# Fitting an antibody to a helical face of gbs1446

This site on UPF0342 protein gbs1446, from Streptococcus agalactiae serotype III, mixes methionines and phenylalanines with glutamines and charged residues, mostly along helices. The problem for a binder, here an antibody Fv, is to cover nonpolar surface without stranding polar groups away from water. All structures and binding effects described are computed, not measured.

Target: MANVYDLANELERAVRALPEYQAVLTAKAAIENDADAQVLWQDFLAAQSKVQEMMQSGQMPSQEEQDEMSKLGEKIESNDLLKVYFDHQQRLSVYMSDIEKIVFAPMQDLM

Starting antibody: VH: QVQLQQWGAGLLKPSETLSLTCAVYGGSFGRSAVSWIRQPPGKGLEWIGEILHQGLAYYNPSLKSRVTMSVDTSKNQFSLKVSSVTAADTAVYFCARRRFTQFYMDVWGKGTTVTVSS VL: QSVLTQPPSASGTPGQRVSISCSGSSSNIGSYYVWWYQQLPGTAPKLLIFDNNKRPSGVPDRFSGSKSGTSASLAISGLRSEDEADYYCAALDSSRGPYVFGTGTKVTVL

Computed backbone of the complex, before any changes:
């Protein structure tokens, strides 16, 4: 009978081999190799953290902060490399959700 | 272009759990948040709560004890549950989307009418 | 419960100018941008004005917004029959928030 951990490692390797996974990896590398896209990527991550902090603390962004975020949003929406990355990430997310449902189905039976 | 579709149960009895779903089409992973807003017949808009794409939710304090929001990230589907409903929960329920970099809701679903009977 | 107060109704004849006030506090309109939503009968709200006075694409320039202190105003110039709708202001609010809506104003075209 196959060891559960060996099967899990096989699944991990199979996920890495998915065309959907490879597309995300390629898109991420393209961002890392473009100076402007890399800066936007870091600004995107910082903005996500800031929004999370505001919502958790209840401290709302000033008009100036909102204007700065709006300008960042426009840059992100117009950058082709980030757009490609987000599109591929969405496709991979669908695949990963399907796998997650299969793996966790036994846990649902115990609830 | 971002579009929202809504569905869920329309007629409930007191004490049941309201369950609604909103699907977001055309949005990008990690760049949106979805709010739920309700409107009782002949009355104004009440913000219920908001959930970020990664699953972190924030609720109107007056409803917090009865409200749960969740997201299925693979389908960009956002769910609202309101437990222990009463006639006061009768309303049209809207989902609305914002980008994470803006704070106004720019796209609204068409709404789902929920009636709590006696 | 709303923290932004609007008149319950407003009316005008075609071609007139109608203004809708939105009264708030330092915790919302006094500190943050005001947004306006139009709700046509039987439909969902639609963004009409954002960030006090900006119009999204497709919104006619006869709709305008302004803000002074803790109050805001939506003006509809050249009133048309299709403008008959409910109008809601909205803002962030640091005390009850994050989002608050106005009480709503029904605009009637006579």

Numbering is sequential along each chain.

## Round 1

Once heavy tyrosine 58 goes to methionine and heavy glutamine 102 to arginine, the predicted interaction stays level with the start, which remains the running best. Heavy Met58 keeps target Met55 but gives up Gln56. Heavy Arg102 reaches target Ser70 and pairs with Glu77, while heavy Arg31 loses its own salt bridge there, so one ion pair may simply replace another.

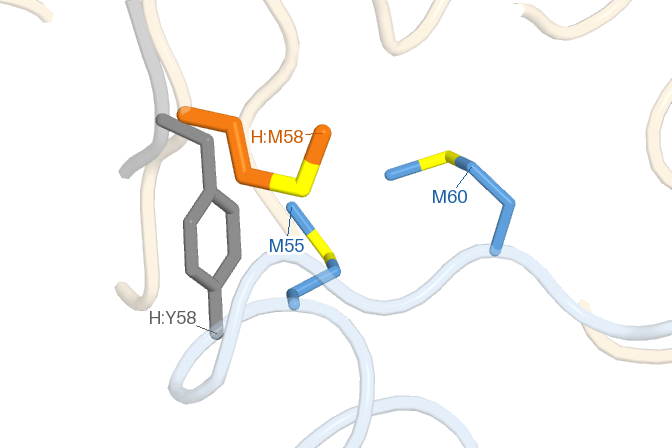
Heavy tyrosine 58 to methionine beside target Met55 and Met60, with the old side chain overlaid in gray, the new in orange and target residues in blue. Each close-up shows one of several predicted models, with close polar atoms joined by dashes; some don't hold up in repeat predictions, and the text doesn't count them.

## Round 2

The outcome of heavy glycine 30 to alanine, light leucine 92 to phenylalanine and light proline 98 to alanine is no real change in predicted binding, and none is kept. Light Phe92 trades target Pro61 for Gln59 while holding Met60. Light Ala98 lets go of target Met55 and Met60, and heavy Ala30 only grazes target Gln90. Gains and losses may cancel.

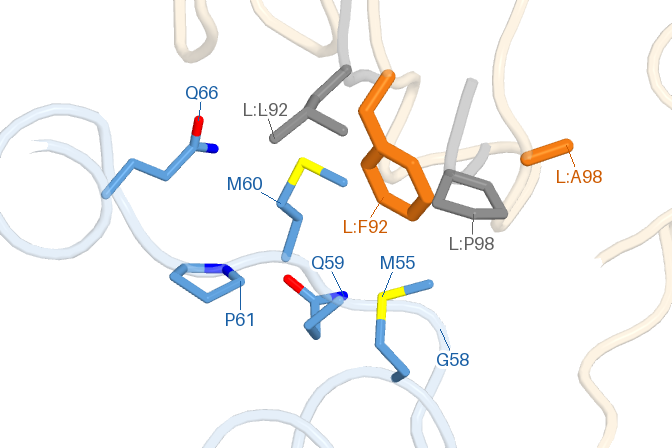
Light leucine 92 to phenylalanine and proline 98 to alanine, with target Met55, Gln59, Met60 and Pro61.

## Round 3

With heavy serine 28 to tyrosine and heavy tyrosine 58 to arginine installed, the antibody is expected to be an equivalent binder, so the start stands. Heavy Tyr28 reaches target Glu77 and Lys83, where serine has no stable partner. Heavy Arg58 retains only target Met55, however, and heavy Arg31 loses target Phe86 and its bridge to Glu77.

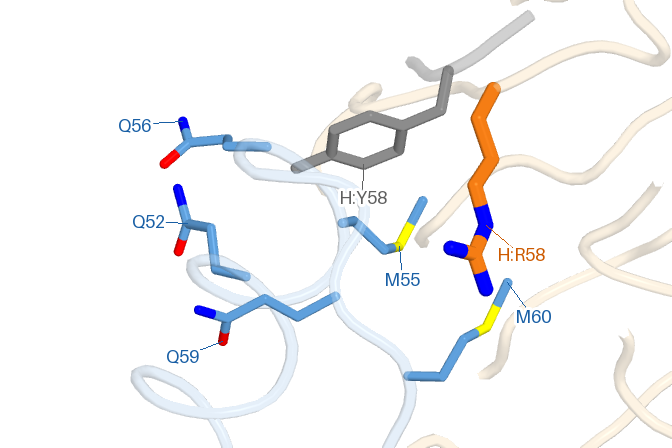
Heavy tyrosine 58 to arginine, near target Gln52, Met55 and Gln56.

## Round 4

Light proline 98 to alanine, taken alone, underperforms the running best in predicted binding and is dropped. Proline rests against target Met55 and Met60, whereas alanine just brushes Met60, and the antibody shifts on the target. The ring probably supplies nonpolar surface or loop stiffness, a loss that the other changes in round 2 may offset.

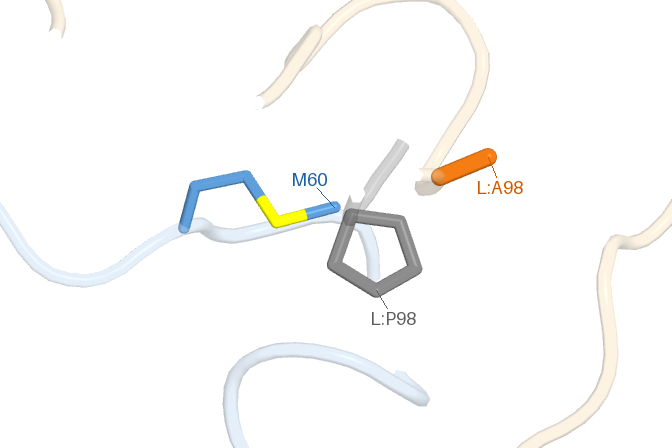
Light proline 98 to alanine by target Met60, with the old antibody overlaid on the new pose.

## Round 5

Once heavy phenylalanine 29 becomes valine, the modelled interaction is preserved, and the running best is unchanged. The side chain leaves target Gln89 for Ile76, Glu77 and Phe86. Heavy Arg31 again loses target Phe86 and its salt bridge, suggesting that these neighbours compete for one patch.

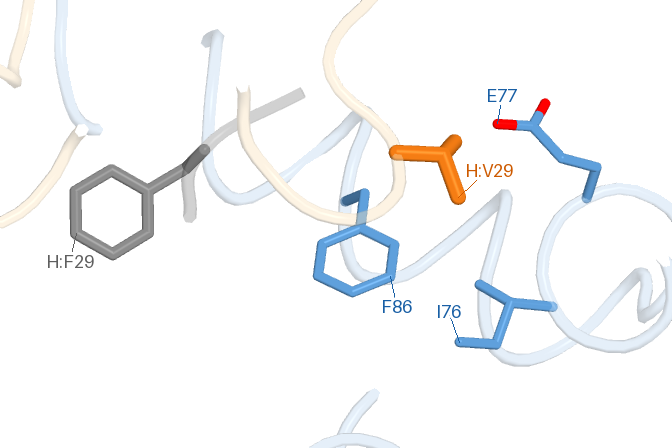
Heavy phenylalanine 29 to valine, overlaid beside target Ile76, Glu77 and Phe86.

## Round 6

The outcome of three heavy changes, glycine 30 to alanine, arginine 31 to leucine and tyrosine 58 to glutamine, is a gain in predicted binding. All three enter the running best.

Heavy Leu31 gives up arginine's salt bridge but keeps target Phe44 and Phe86, adds Ile76 and lies against Glu77. A compact hydrocarbon plausibly suits this largely nonpolar patch better than a charge that is costly to pull from water. Heavy Ala30 skims target Phe86, and heavy Gln58 keeps only target Met55, which heavy Leu52 and Leu56 now also contact. No change is isolated, so the credit belongs to the set.

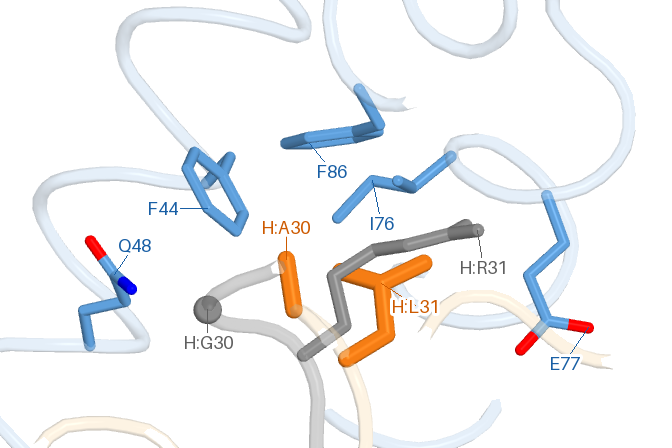
Heavy arginine 31 to leucine and glycine 30 to alanine, with target Phe44, Ile76, Glu77 and Phe86.

## Round 7

With heavy glutamine 54 to asparagine and light leucine 92 to phenylalanine in place, the design is predicted to bind equally well, and neither is retained. Both amides at heavy 54 hardly reach the target. Light Phe92 covers target Met60 and Pro61, as leucine does, while light Tyr32 loses target Pro61.

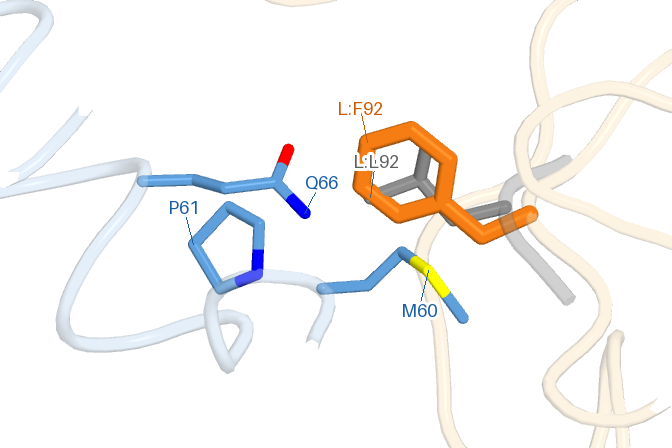
Light leucine 92 to phenylalanine, beside target Met60, Pro61 and Gln66.

## Round 8

Heavy threonine 101 to tryptophan falls short of the running best in modelled binding and is discarded. The indole keeps threonine's contacts with target Met69 and Gly73 and extends to Glu77, but heavy Leu31 comes away from target Ile76 and Glu77. The likely cost is crowding of a neighbour that already fits.

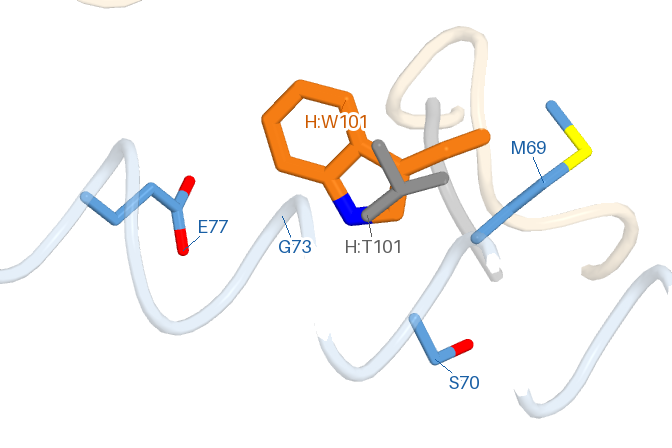
Heavy threonine 101 to tryptophan, with target Met69, Ser70, Gly73 and Glu77.

## Round 9

Once heavy leucine 56 goes to valine and light leucine 92 to phenylalanine, the predicted interaction is strengthened, and both are carried forward. Each keeps its predecessor's partners: target Gln52, Met55 and Gln56 for heavy Val56, and target Met60 and Pro61 for light Phe92. Heavy Leu52 adds target Gln52.

Round 7 has the same phenylalanine without a gain, which points toward valine or the combination. The contacts alone do not settle why.

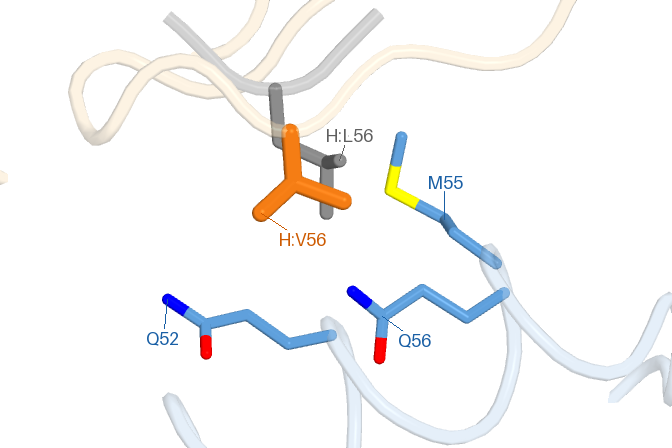
Heavy leucine 56 to valine, against target Gln52, Met55 and Gln56.

## Round 10

Changing heavy leucine 31 to methionine, heavy glutamine 54 to leucine and heavy glutamine 58 to serine yields no real difference in computed binding, so the set is left behind. Heavy Met31 holds target Phe44, Ile76 and Glu77 but not Phe86. Heavy Leu54 settles on target Gln48, while heavy Ser58 touches target Met55 without glutamine's hydrogen bond to its backbone. These look like balanced trades.

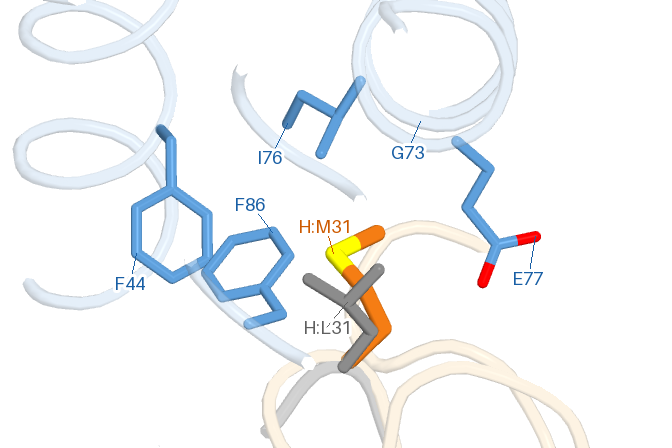
Heavy leucine 31 to methionine, among target Phe44, Ile76, Glu77 and Phe86.

## Round 11

With only heavy glutamine 54 to asparagine installed, the antibody is expected to prove an equivalent binder, and glutamine stays. The shorter amide turns a glancing contact into a hydrogen bond with target Gln52, but heavy Leu52 loses its packing there. Such a bond may earn little because water offers the same.

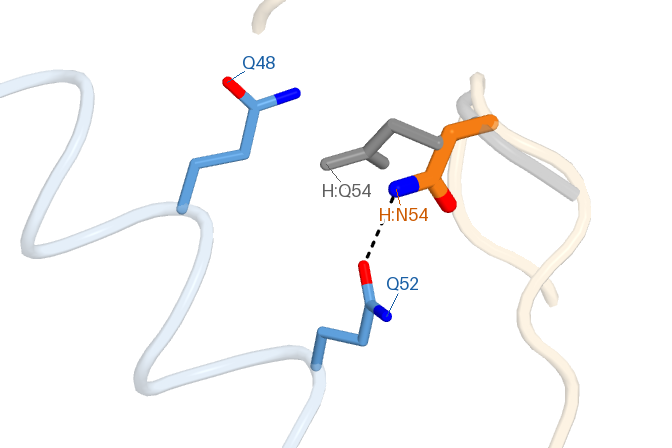
Heavy glutamine 54 to asparagine, near target Gln48 and Gln52.

## Round 12

The set of heavy serine 28 to asparagine, heavy glutamine 102 to tyrosine and light aspartate 51 to asparagine matches the running best in predicted binding and is not adopted. Heavy Asn28 sits more fully on target Phe86, and heavy Tyr102 still hydrogen bonds to target Ser70, now through that residue's backbone. Light Asn51 removes a negative charge near target Asp67. Heavy Leu31 and Arg99 both lose packing against target Glu77, perhaps cancelling these apparent benefits.

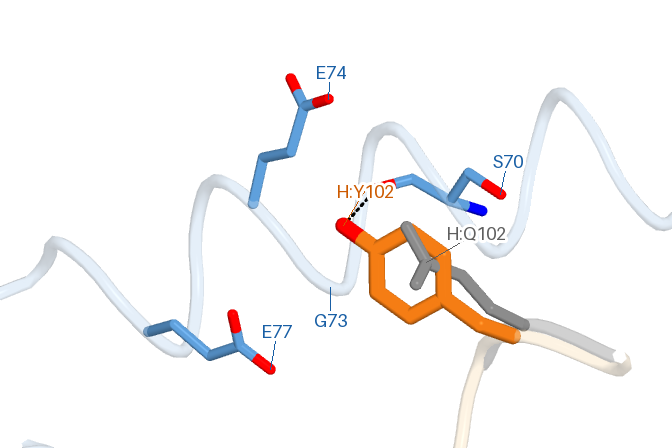
Heavy glutamine 102 to tyrosine, with target Ser70, Gly73, Glu74 and Glu77.

## Round 13

Once heavy serine 28 becomes tyrosine, the predicted interaction is slightly strengthened, and the change joins the running best. Serine scarcely meets target Phe86, whereas the ring spreads over Lys83, Phe86 and Asp87 at no cost to other contacts. An aromatic face with a polar tip plausibly suits this mixed surface. The tie in round 3 may reflect different company, with arginines at heavy 31 and 58.

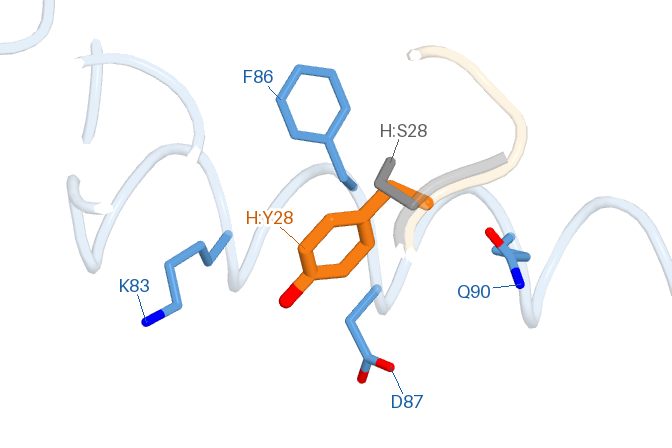
Heavy serine 28 to tyrosine, beside target Lys83, Phe86, Asp87 and Gln90.

## Round 14

The outcome of heavy alanine 30 to tyrosine and heavy glutamine 102 to threonine is essentially unchanged predicted binding, and neither is kept. Heavy Tyr30 retains target Phe86 and adds Gln89, while heavy Thr102, like glutamine, only grazes target Ser70. Extra contact with a flexible polar side chain apparently adds little.

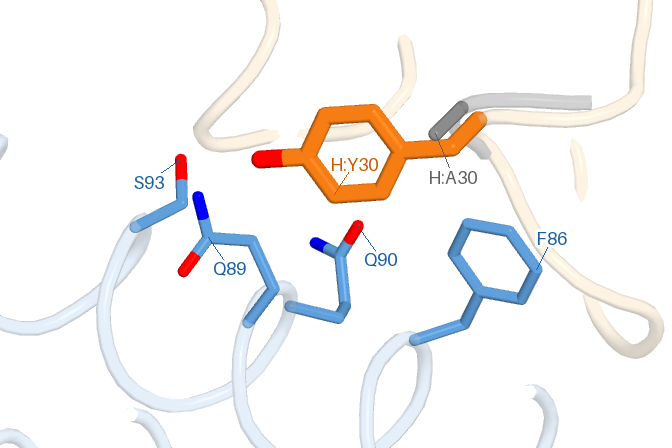
Heavy alanine 30 to tyrosine, with target Phe86, Gln89, Gln90 and Ser93.

## The resulting design

The overall best comes from round 13, carrying heavy Tyr28, Ala30, Leu31, Val56 and Gln58, plus light Phe92. It is predicted to bind far better than the start, with moderate confidence in the modelled interface.

Final antibody: VH: QVQLQQWGAGLLKPSETLSLTCAVYGGYFALSAVSWIRQPPGKGLEWIGEILHQGVAQYNPSLKSRVTMSVDTSKNQFSLKVSSVTAADTAVYFCARRRFTQFYMDVWGKGTTVTVSS VL: QSVLTQPPSASGTPGQRVSISCSGSSSNIGSYYVWWYQQLPGTAPKLLIFDNNKRPSGVPDRFSGSKSGTSASLAISGLRSEDEADYYCAAFDSSRGPYVFGTGTKVTVL

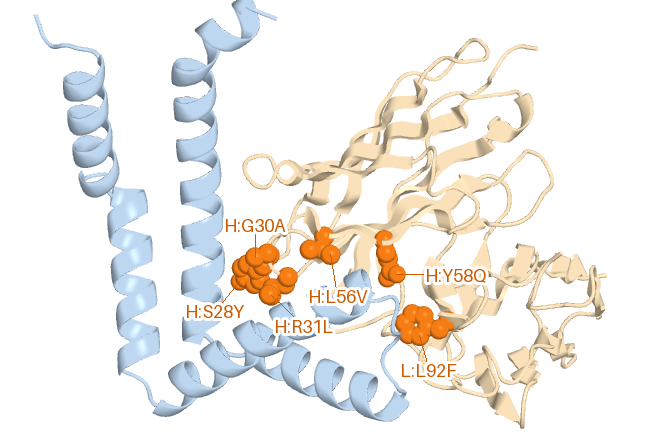
The whole final complex, with the target pale blue, the antibody pale orange and side chains that differ from the start as orange spheres.

## What this target wants

The predictions favor nonpolar side chains sized to fit. Around target Phe44, Ile76 and Phe86, they favor a set with leucine at heavy 31, with methionine apparently tolerated, and a tyrosine at heavy 28 adds a little. Target Met55 is covered by heavy Leu52 and Val56, while heavy 58 seems permissive. The target's Met60 and Pro61 loop takes leucine or phenylalanine at light 92 and favors proline at light 98.

Heavy Phe100 and Phe103 supply aromatic packing, heavy Arg99 pairs with target Glu77, and light Tyr33 hydrogen bonds to target Asp67. These four are never varied, so their importance is inferred from contacts alone.

The predictions argue against tryptophan's bulk at heavy 101 and against replacing light Pro98 with alanine on its own. They also give little reason to chase an added salt bridge or hydrogen bond when a neighbour loses its contact in exchange.